# Substitutions in a minibinder against a glutamine synthetase domain

The target was the GS beta-grasp domain of glutamine synthetase from Pyrococcus horikoshii.

Target sequence: KRIKFVQLIFVDINGMPKGMEVPITRLEEAIEEGIAFDGSSVPGFQGIEDSDLVFKADPSTYVEVPWDNVARVYGYIYKDGK

Starting binder sequence: SEAARYFDQASMIRGSTIMSLPPEKRKEFNKEFKEELKEKFGKEVDSEEDALEYSKIMKEVAERLKKKYN

This is the structural model for those sequences.
Amino acid sequence: KRIKFVQLIFVDINGMPKGMEVPITRLEEAIEEGIAFDGSSVPGFQGIEDSDLVFKADPSTYVEVPWDNVARVYGYIYKDGK
Amino acid sequence: SEAARYFDQASMIRGSTIMSLPPEKRKEFNKEFKEELKEKFGKEVDSEEDALEYSKIMKEVAERLKKKYN
């Protein structure tokens, strides 16, 4: 089975789980460097400021959905420069 | 679907447990998780019934290992 997308799962400042989906080709970037995103792109997300956020994946959490072309990975969000 | 709901629950338990562990224990956890899941559901997921069974087993394994690693 070929995975096409990965769901990036994180908790917001209120401790609520939120996620976004990106093509699987960005998984290595999420692990090595992090993926920049705008908090306003995540429905219901209320963070510190909603711009200049970075998601960094924890690859040990990676798991594939066996009946779909999607995987999940958990990680942390931070604002560049803390 | 009911299978997706169980998978979501299992994935949350597994992911939160892994992220709470020191890095050296995460590899051990993942190895045990994969081995136990394969032992209890070692076939391909080819139907909705398979997906539901897989997801319930995944949740059971996640819950058991969460207790073991606490």

Every structure and binding outcome here came from prediction, and nothing was measured.

1. R26Y replaced a helix 2 arginine that formed a salt bridge with the target's Asp58 and rested against its Ser60. The variant scored below the parent sequence and could not be placed reliably on the target. Losing the positive charge beside the aspartate was the likely cost.

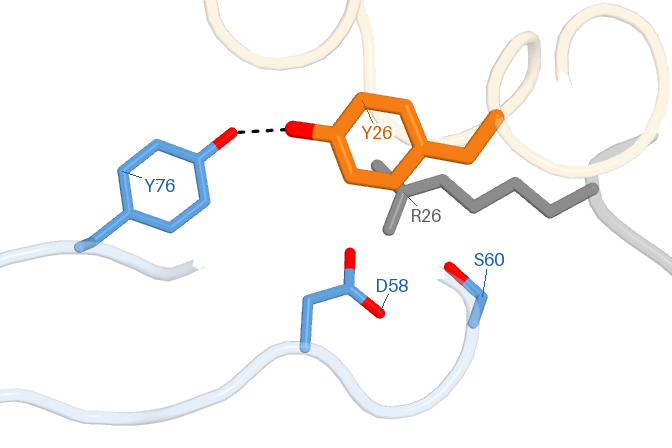
R26Y is shown with the old side chain in gray, the new one in orange, and target residues Asp58, Ser60 and Tyr76 in blue. Throughout, dashed lines are the polar contacts of just the one model drawn; the text follows the consensus of the predictions, so the two can differ.

2. A4S added a hydroxyl to a helix 1 alanine that grazed the target's Trp67. It scored below the parent sequence, with an uncertain binding mode. A polar group may have been a poor neighbor for the indole ring.

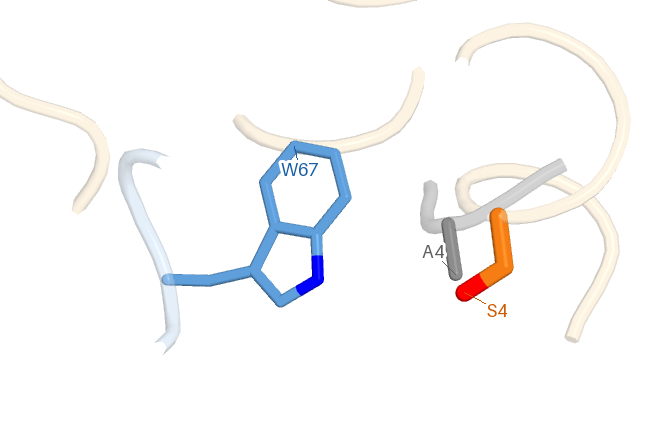
A4S is shown beside target Trp67.

3. A51M and Y54M changed helix 3 residues that lay against the target's Trp67 and Pro66, respectively. Together they scored below the parent sequence and gave no dependable complex. Crowding at binder position 51, or the loss of an aromatic ring against the proline, could have been responsible.

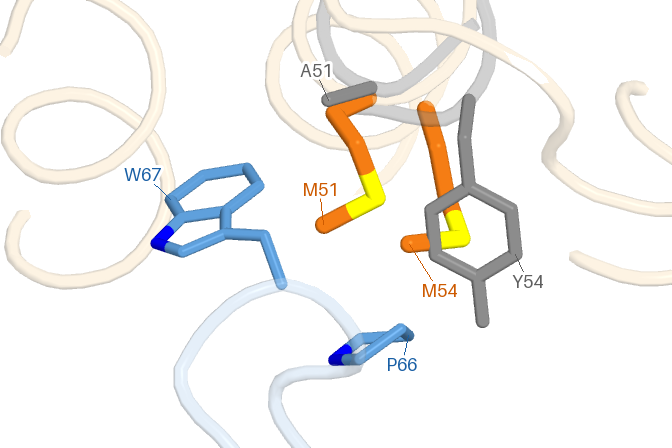
A51M and Y54M are shown with target Pro66 and Trp67.

4. F7Y, M12A, G15I and I18F all fell in helix 1. The binder's Phe7 nestled among target Val63, Val65, Pro66, Trp67 and Arg72, while its Met12 touched target Pro17 and made a backbone hydrogen bond to target Tyr74. Its Gly15 skimmed target Thr61 and Tyr74, and its Ile18 covered target Ser60 and Thr61. This variant scored below the parent sequence. Its placement was too uncertain to show which substitution mattered.

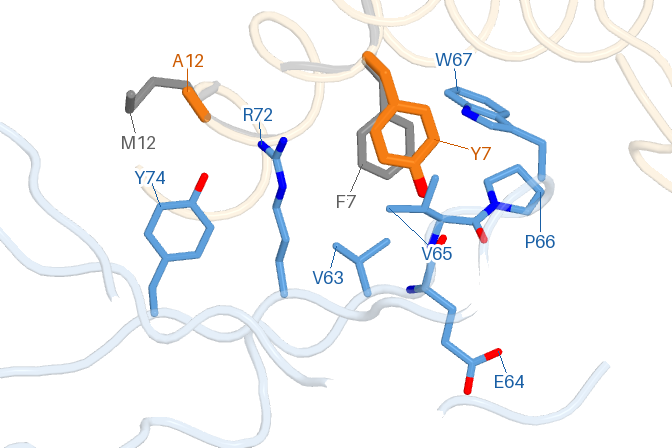
F7Y and M12A are overlaid on the parent's pose, with target Val63 through Trp67, Arg72 and Tyr74.

5. A3K, F7Y, R14E and M19S altered binder Phe7 along with Ala3, which touched target Trp67. Binder Arg14 had hydrogen-bonded to the target backbone at Thr61 and Tyr62 and leaned on Val63, and binder Met19 had lain across target Thr61, Tyr74, Gly75 and Tyr76. The set scored below the parent sequence, without a credible pose. Glutamate could not donate arginine's hydrogen bonds, and serine offered little packing surface, so either may have contributed.

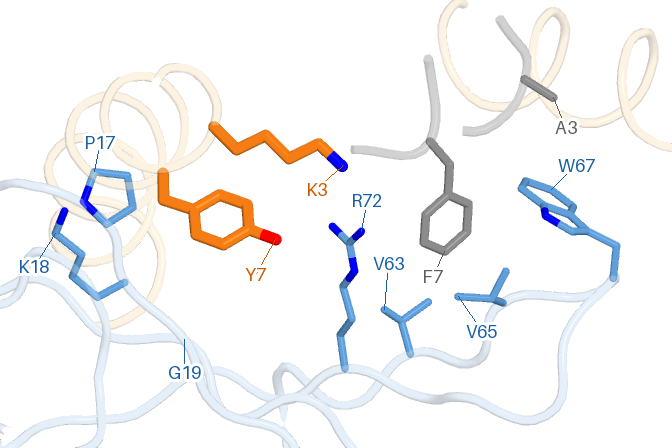
F7Y and A3K are overlaid on the parent's pose, with target residues including Pro17, Val63, Val65, Trp67 and Arg72.

6. F7N, S11E, R14N and Y54W changed the binder's Phe7, Arg14 and Tyr54 contacts, plus its Ser11, which hydrogen-bonded to target Tyr74 through both side chain and backbone. The result scored below the parent sequence, and its docking was unresolved. Putting a small polar amide on the phenylalanine's hydrophobic patch was one plausible cause among several.

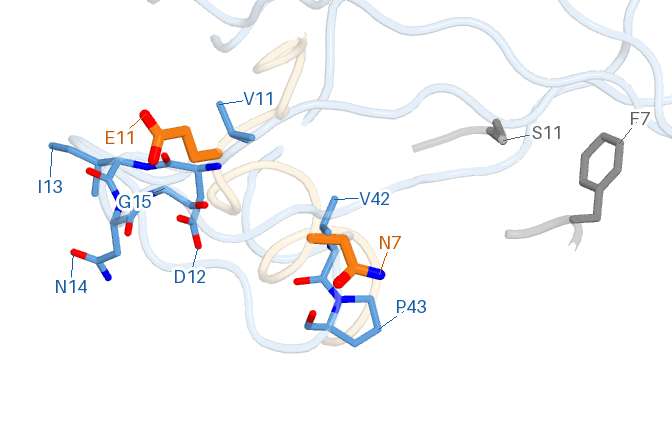
F7N and S11E are overlaid on the parent's pose, with target Val11 through Gly15, Val42 and Pro43.

7. A4E, D8N, M12L and V45D revisited binder Ala4 and Met12. They also replaced binder Asp8, the salt-bridge partner of target Arg72, and the binder's loop residue Val45, which sat against target Pro66 and Trp67. The variant scored below the parent sequence and yielded no trustworthy contacts. It may have suffered from losing the ion pair or from bringing carboxylates near nonpolar rings.

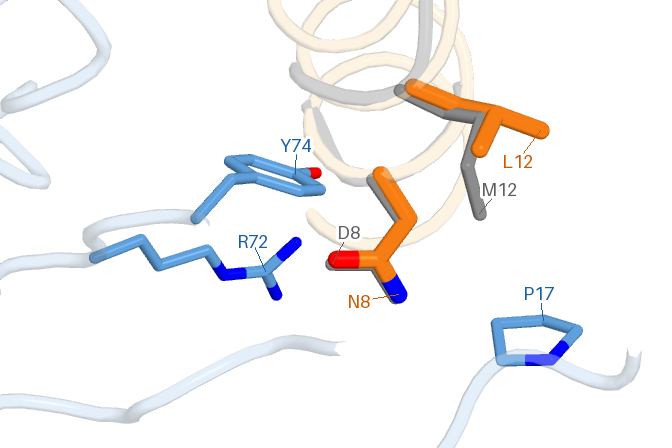
M12L and D8N are overlaid on the parent's pose, with target Pro17, Arg72 and Tyr74.

8. R26S put a small polar residue in place of the arginine that paired with target Asp58. It scored below the parent sequence, with no well-defined pose. Since both tyrosine and serine fell short, the missing charge seemed a better explanation than size.

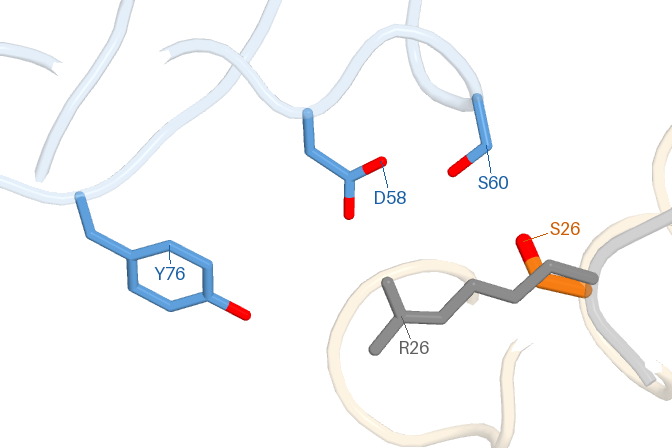
R26S is overlaid on the parent's pose, with target Asp58, Ser60 and Tyr76.

9. S16M lengthened a helix 1 serine that had no consistent contact with the target. The variant scored far above the parent sequence and became the new parent. Binder Met16 now packed against target Tyr74, and binder Arg14 no longer leaned on target Val63. The flexible thioether probably helped by covering aromatic surface that serine could not reach.

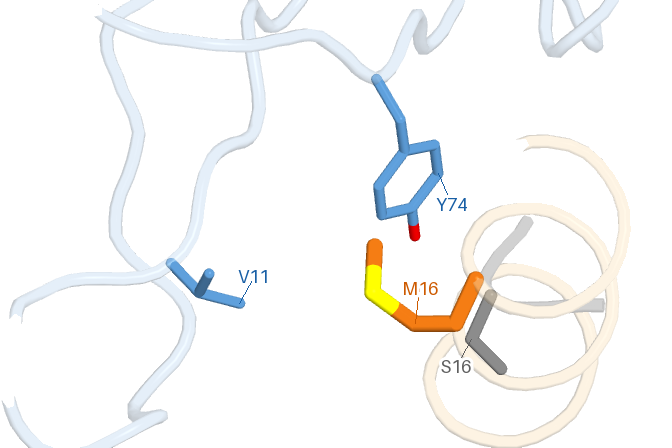
S16M is shown with target Val11 and Tyr74.

10. A3G, R14A, I18L and A51M changed the alanines beside target Trp67 and the isoleucine over target Ser60 and Thr61. They also truncated binder Arg14, which in this parent touched target Thr61 and bonded to the target backbone from Ser60 to Tyr62. The combination scored far below the parent sequence and lacked a reliable pose. Removing the arginine's hydrogen bonds was a likely contributor, though it was not tested alone.

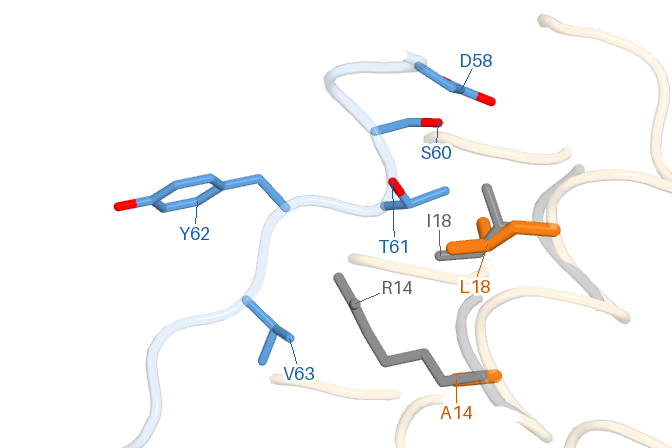
I18L and R14A are overlaid on the parent's pose, with target Asp58 and Ser60 through Val63.

11. A4N, D8E, G15S and R26E altered the binder's lightly engaged Ala4 and Gly15, together with its salt-bridge partners for target Arg72 and Asp58. This variant scored far below the parent sequence, with its position on the target in doubt. Charge repulsion between binder Glu26 and target Asp58 would fit the earlier results at that position.

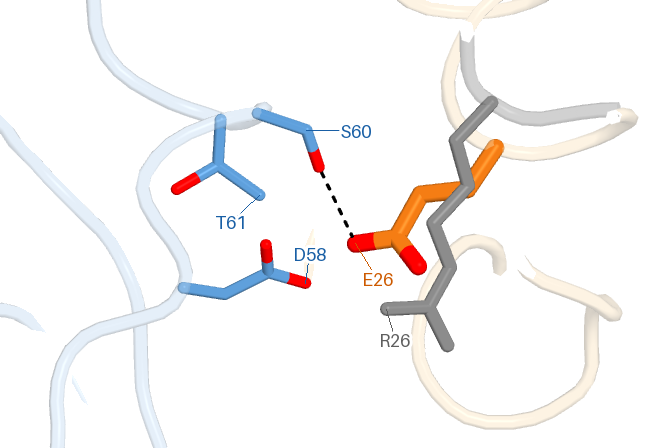
R26E is shown with target Asp58, Ser60 and Thr61.

12. S11L, R14K, M16Q and R26A replaced binder Ser11, by now hydrogen-bonded to target Arg72 as well as Tyr74, along with the binder's Arg14, Met16 and Arg26. The set scored far below the parent sequence, and no convincing complex emerged. The lost hydroxyl, the lost charge beside target Asp58 and a more polar partner for target Tyr74 were all possible causes.

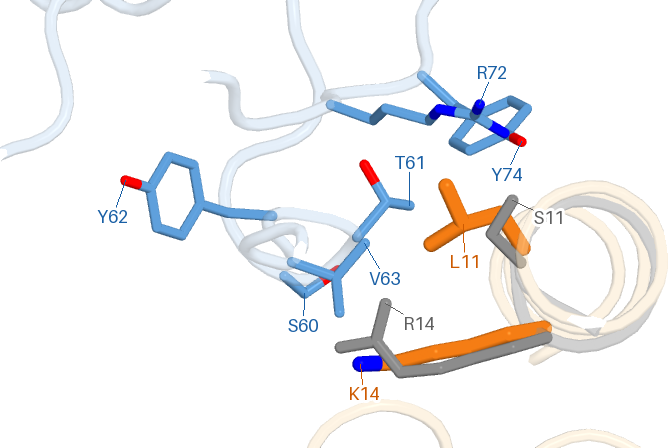
S11L and R14K are overlaid on the parent's pose, with target Ser60 through Val63, Arg72 and Tyr74.

13. D8S and I18A shortened the aspartate paired with target Arg72 and the isoleucine lying on target Ser60 and Thr61. Scoring far below the parent sequence, the variant had no settled pose. It presumably gave up both a salt bridge and nonpolar packing, whose costs could not be separated.

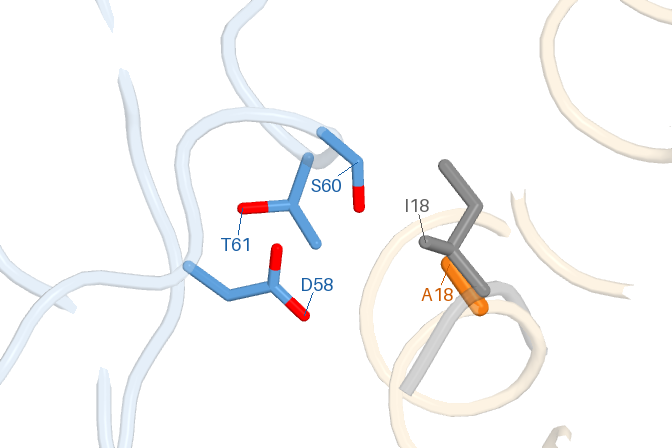
I18A is shown with target Asp58, Ser60 and Thr61.

14. F7W enlarged the ring seated among target Val63, Val65, Pro66, Trp67 and Arg72. On its own it scored far below the parent sequence and left the docking uncertain. The site seemed to prefer the size and nonpolar character of phenylalanine, consistent with the earlier variants carrying tyrosine or asparagine.

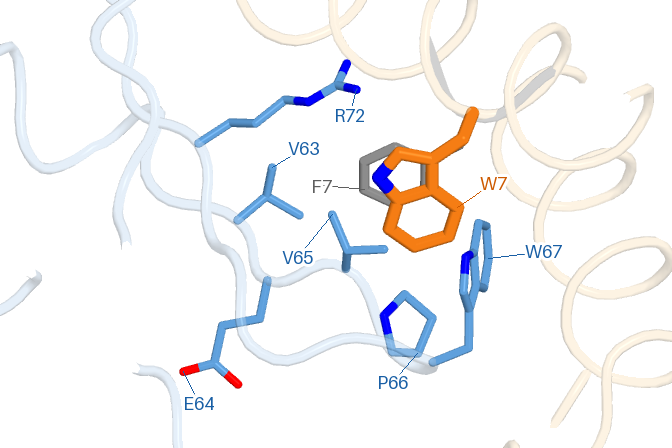
F7W is overlaid on the parent's pose, with target Val63 through Trp67 and Arg72.

15. A3G, M12E, A51L and S55A changed the methionine on target Pro17 and the binder residues around target Trp67, where the alanines packed and the helix 3 serine made glancing contact. The variant scored far below the parent sequence, with no interpretable interface. A charge beside the proline, or a helix-loosening glycine, may have been to blame.

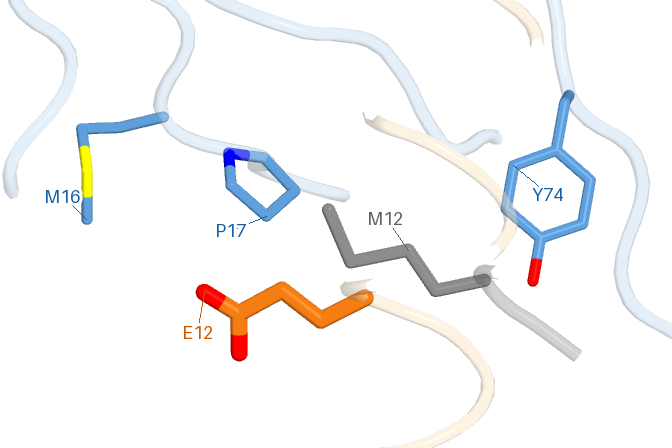
M12E is shown with target Met16, Pro17 and Tyr74.

16. A4M and M12F replaced the alanine at the edge of target Trp67 and the methionine on target Pro17. The pair scored above the parent sequence, and both were carried forward. Binder Met4 packed against target Trp67, while binder Phe12 reached target Val11 as well as Pro17 and kept the backbone hydrogen bond to target Tyr74. Greater nonpolar coverage probably helped, but neither substitution could be credited alone.

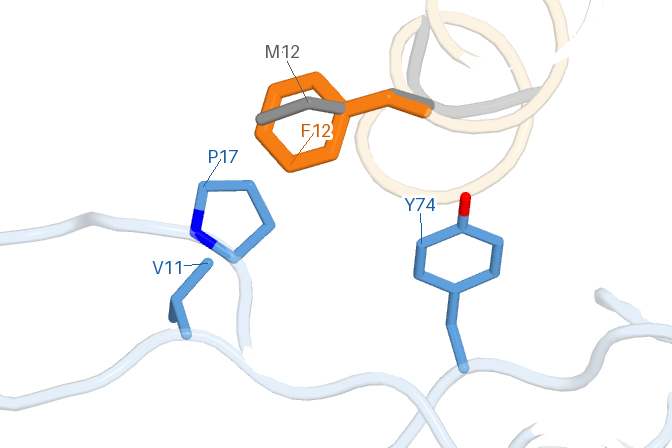
M12F is shown with target Val11, Pro17 and Tyr74.

17. S11T, G15A, I18L and R26K changed the serine bonded to target Arg72 and Tyr74, the glycine skimming target Thr61 and Tyr74, the isoleucine on target Ser60 and Thr61, and the arginine paired with target Asp58. This variant scored above the parent sequence and replaced it. Binder Thr11 kept the side-chain hydrogen bonds and added packing on target Val63, although the backbone bond to target Tyr74 was gone. Binder Ala15 settled against target Thr61 and Tyr74, the binder's Leu18 and Lys26 preserved their predecessors' contacts, and its Arg14 regained a bond to the backbone of target Ser60. The added methyl groups may have filled small gaps while the hydroxyl and positive charge were retained, but no substitution was isolated.

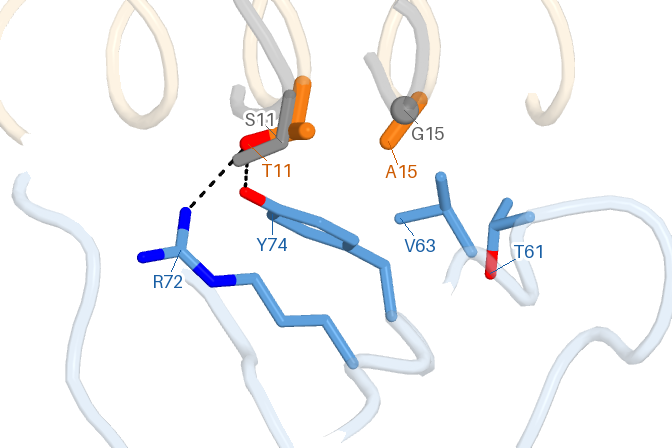
S11T and G15A are shown with target Thr61, Val63, Arg72 and Tyr74.

Variant 17 was the best design overall and scored far above the starting sequence. It carried A4M, S11T, M12F, G15A, S16M, I18L and R26K.

Final binder sequence: SEAMRYFDQATFIRAMTLMSLPPEKKKEFNKEFKEELKEKFGKEVDSEEDALEYSKIMKEVAERLKKKYN

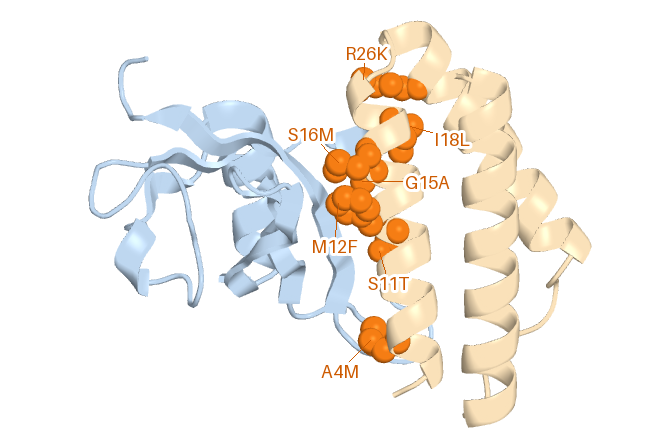
The final complex is shown with the target in pale blue, the binder in pale orange, and the side chains that differ from the start as orange spheres.

The predictions favored a binder that laid well-fitted nonpolar side chains along helix 1. The clearest gain came from binder Met16, which lay against target Tyr74 and Val11 in the confidently modelled final complex. Phenylalanine was preferred at binder position 7, against target Val65 through Trp67 and Arg72. The binder's Met4, Phe12, Ala15 and Leu18 were favored as parts of combinations, and its Met19 spanned target Thr61 and Tyr74 through Tyr76. Binder Ala3, Val45, Ala51 and Tyr54 completed the enclosure of target Pro66 and Trp67.

Around that packing, the favored designs kept complementary polar groups: arginine or lysine at binder position 26 for target Asp58, aspartate at 8 for target Arg72, and serine or threonine at 11 for target Arg72 and Tyr74. Binder Arg14 and Asn30 supplied hydrogen bonds to the target backbone around Ser60.

Single substitutions argued against an uncharged residue at binder position 26, tryptophan at 7 and serine at 4. Less directly, the combinations argued against carboxylates on the nonpolar patches, bulk at position 51 and replacing binder Arg14. Predicted binding improved when nonpolar contact grew and the salt bridges and side-chain hydrogen bonds stayed in place.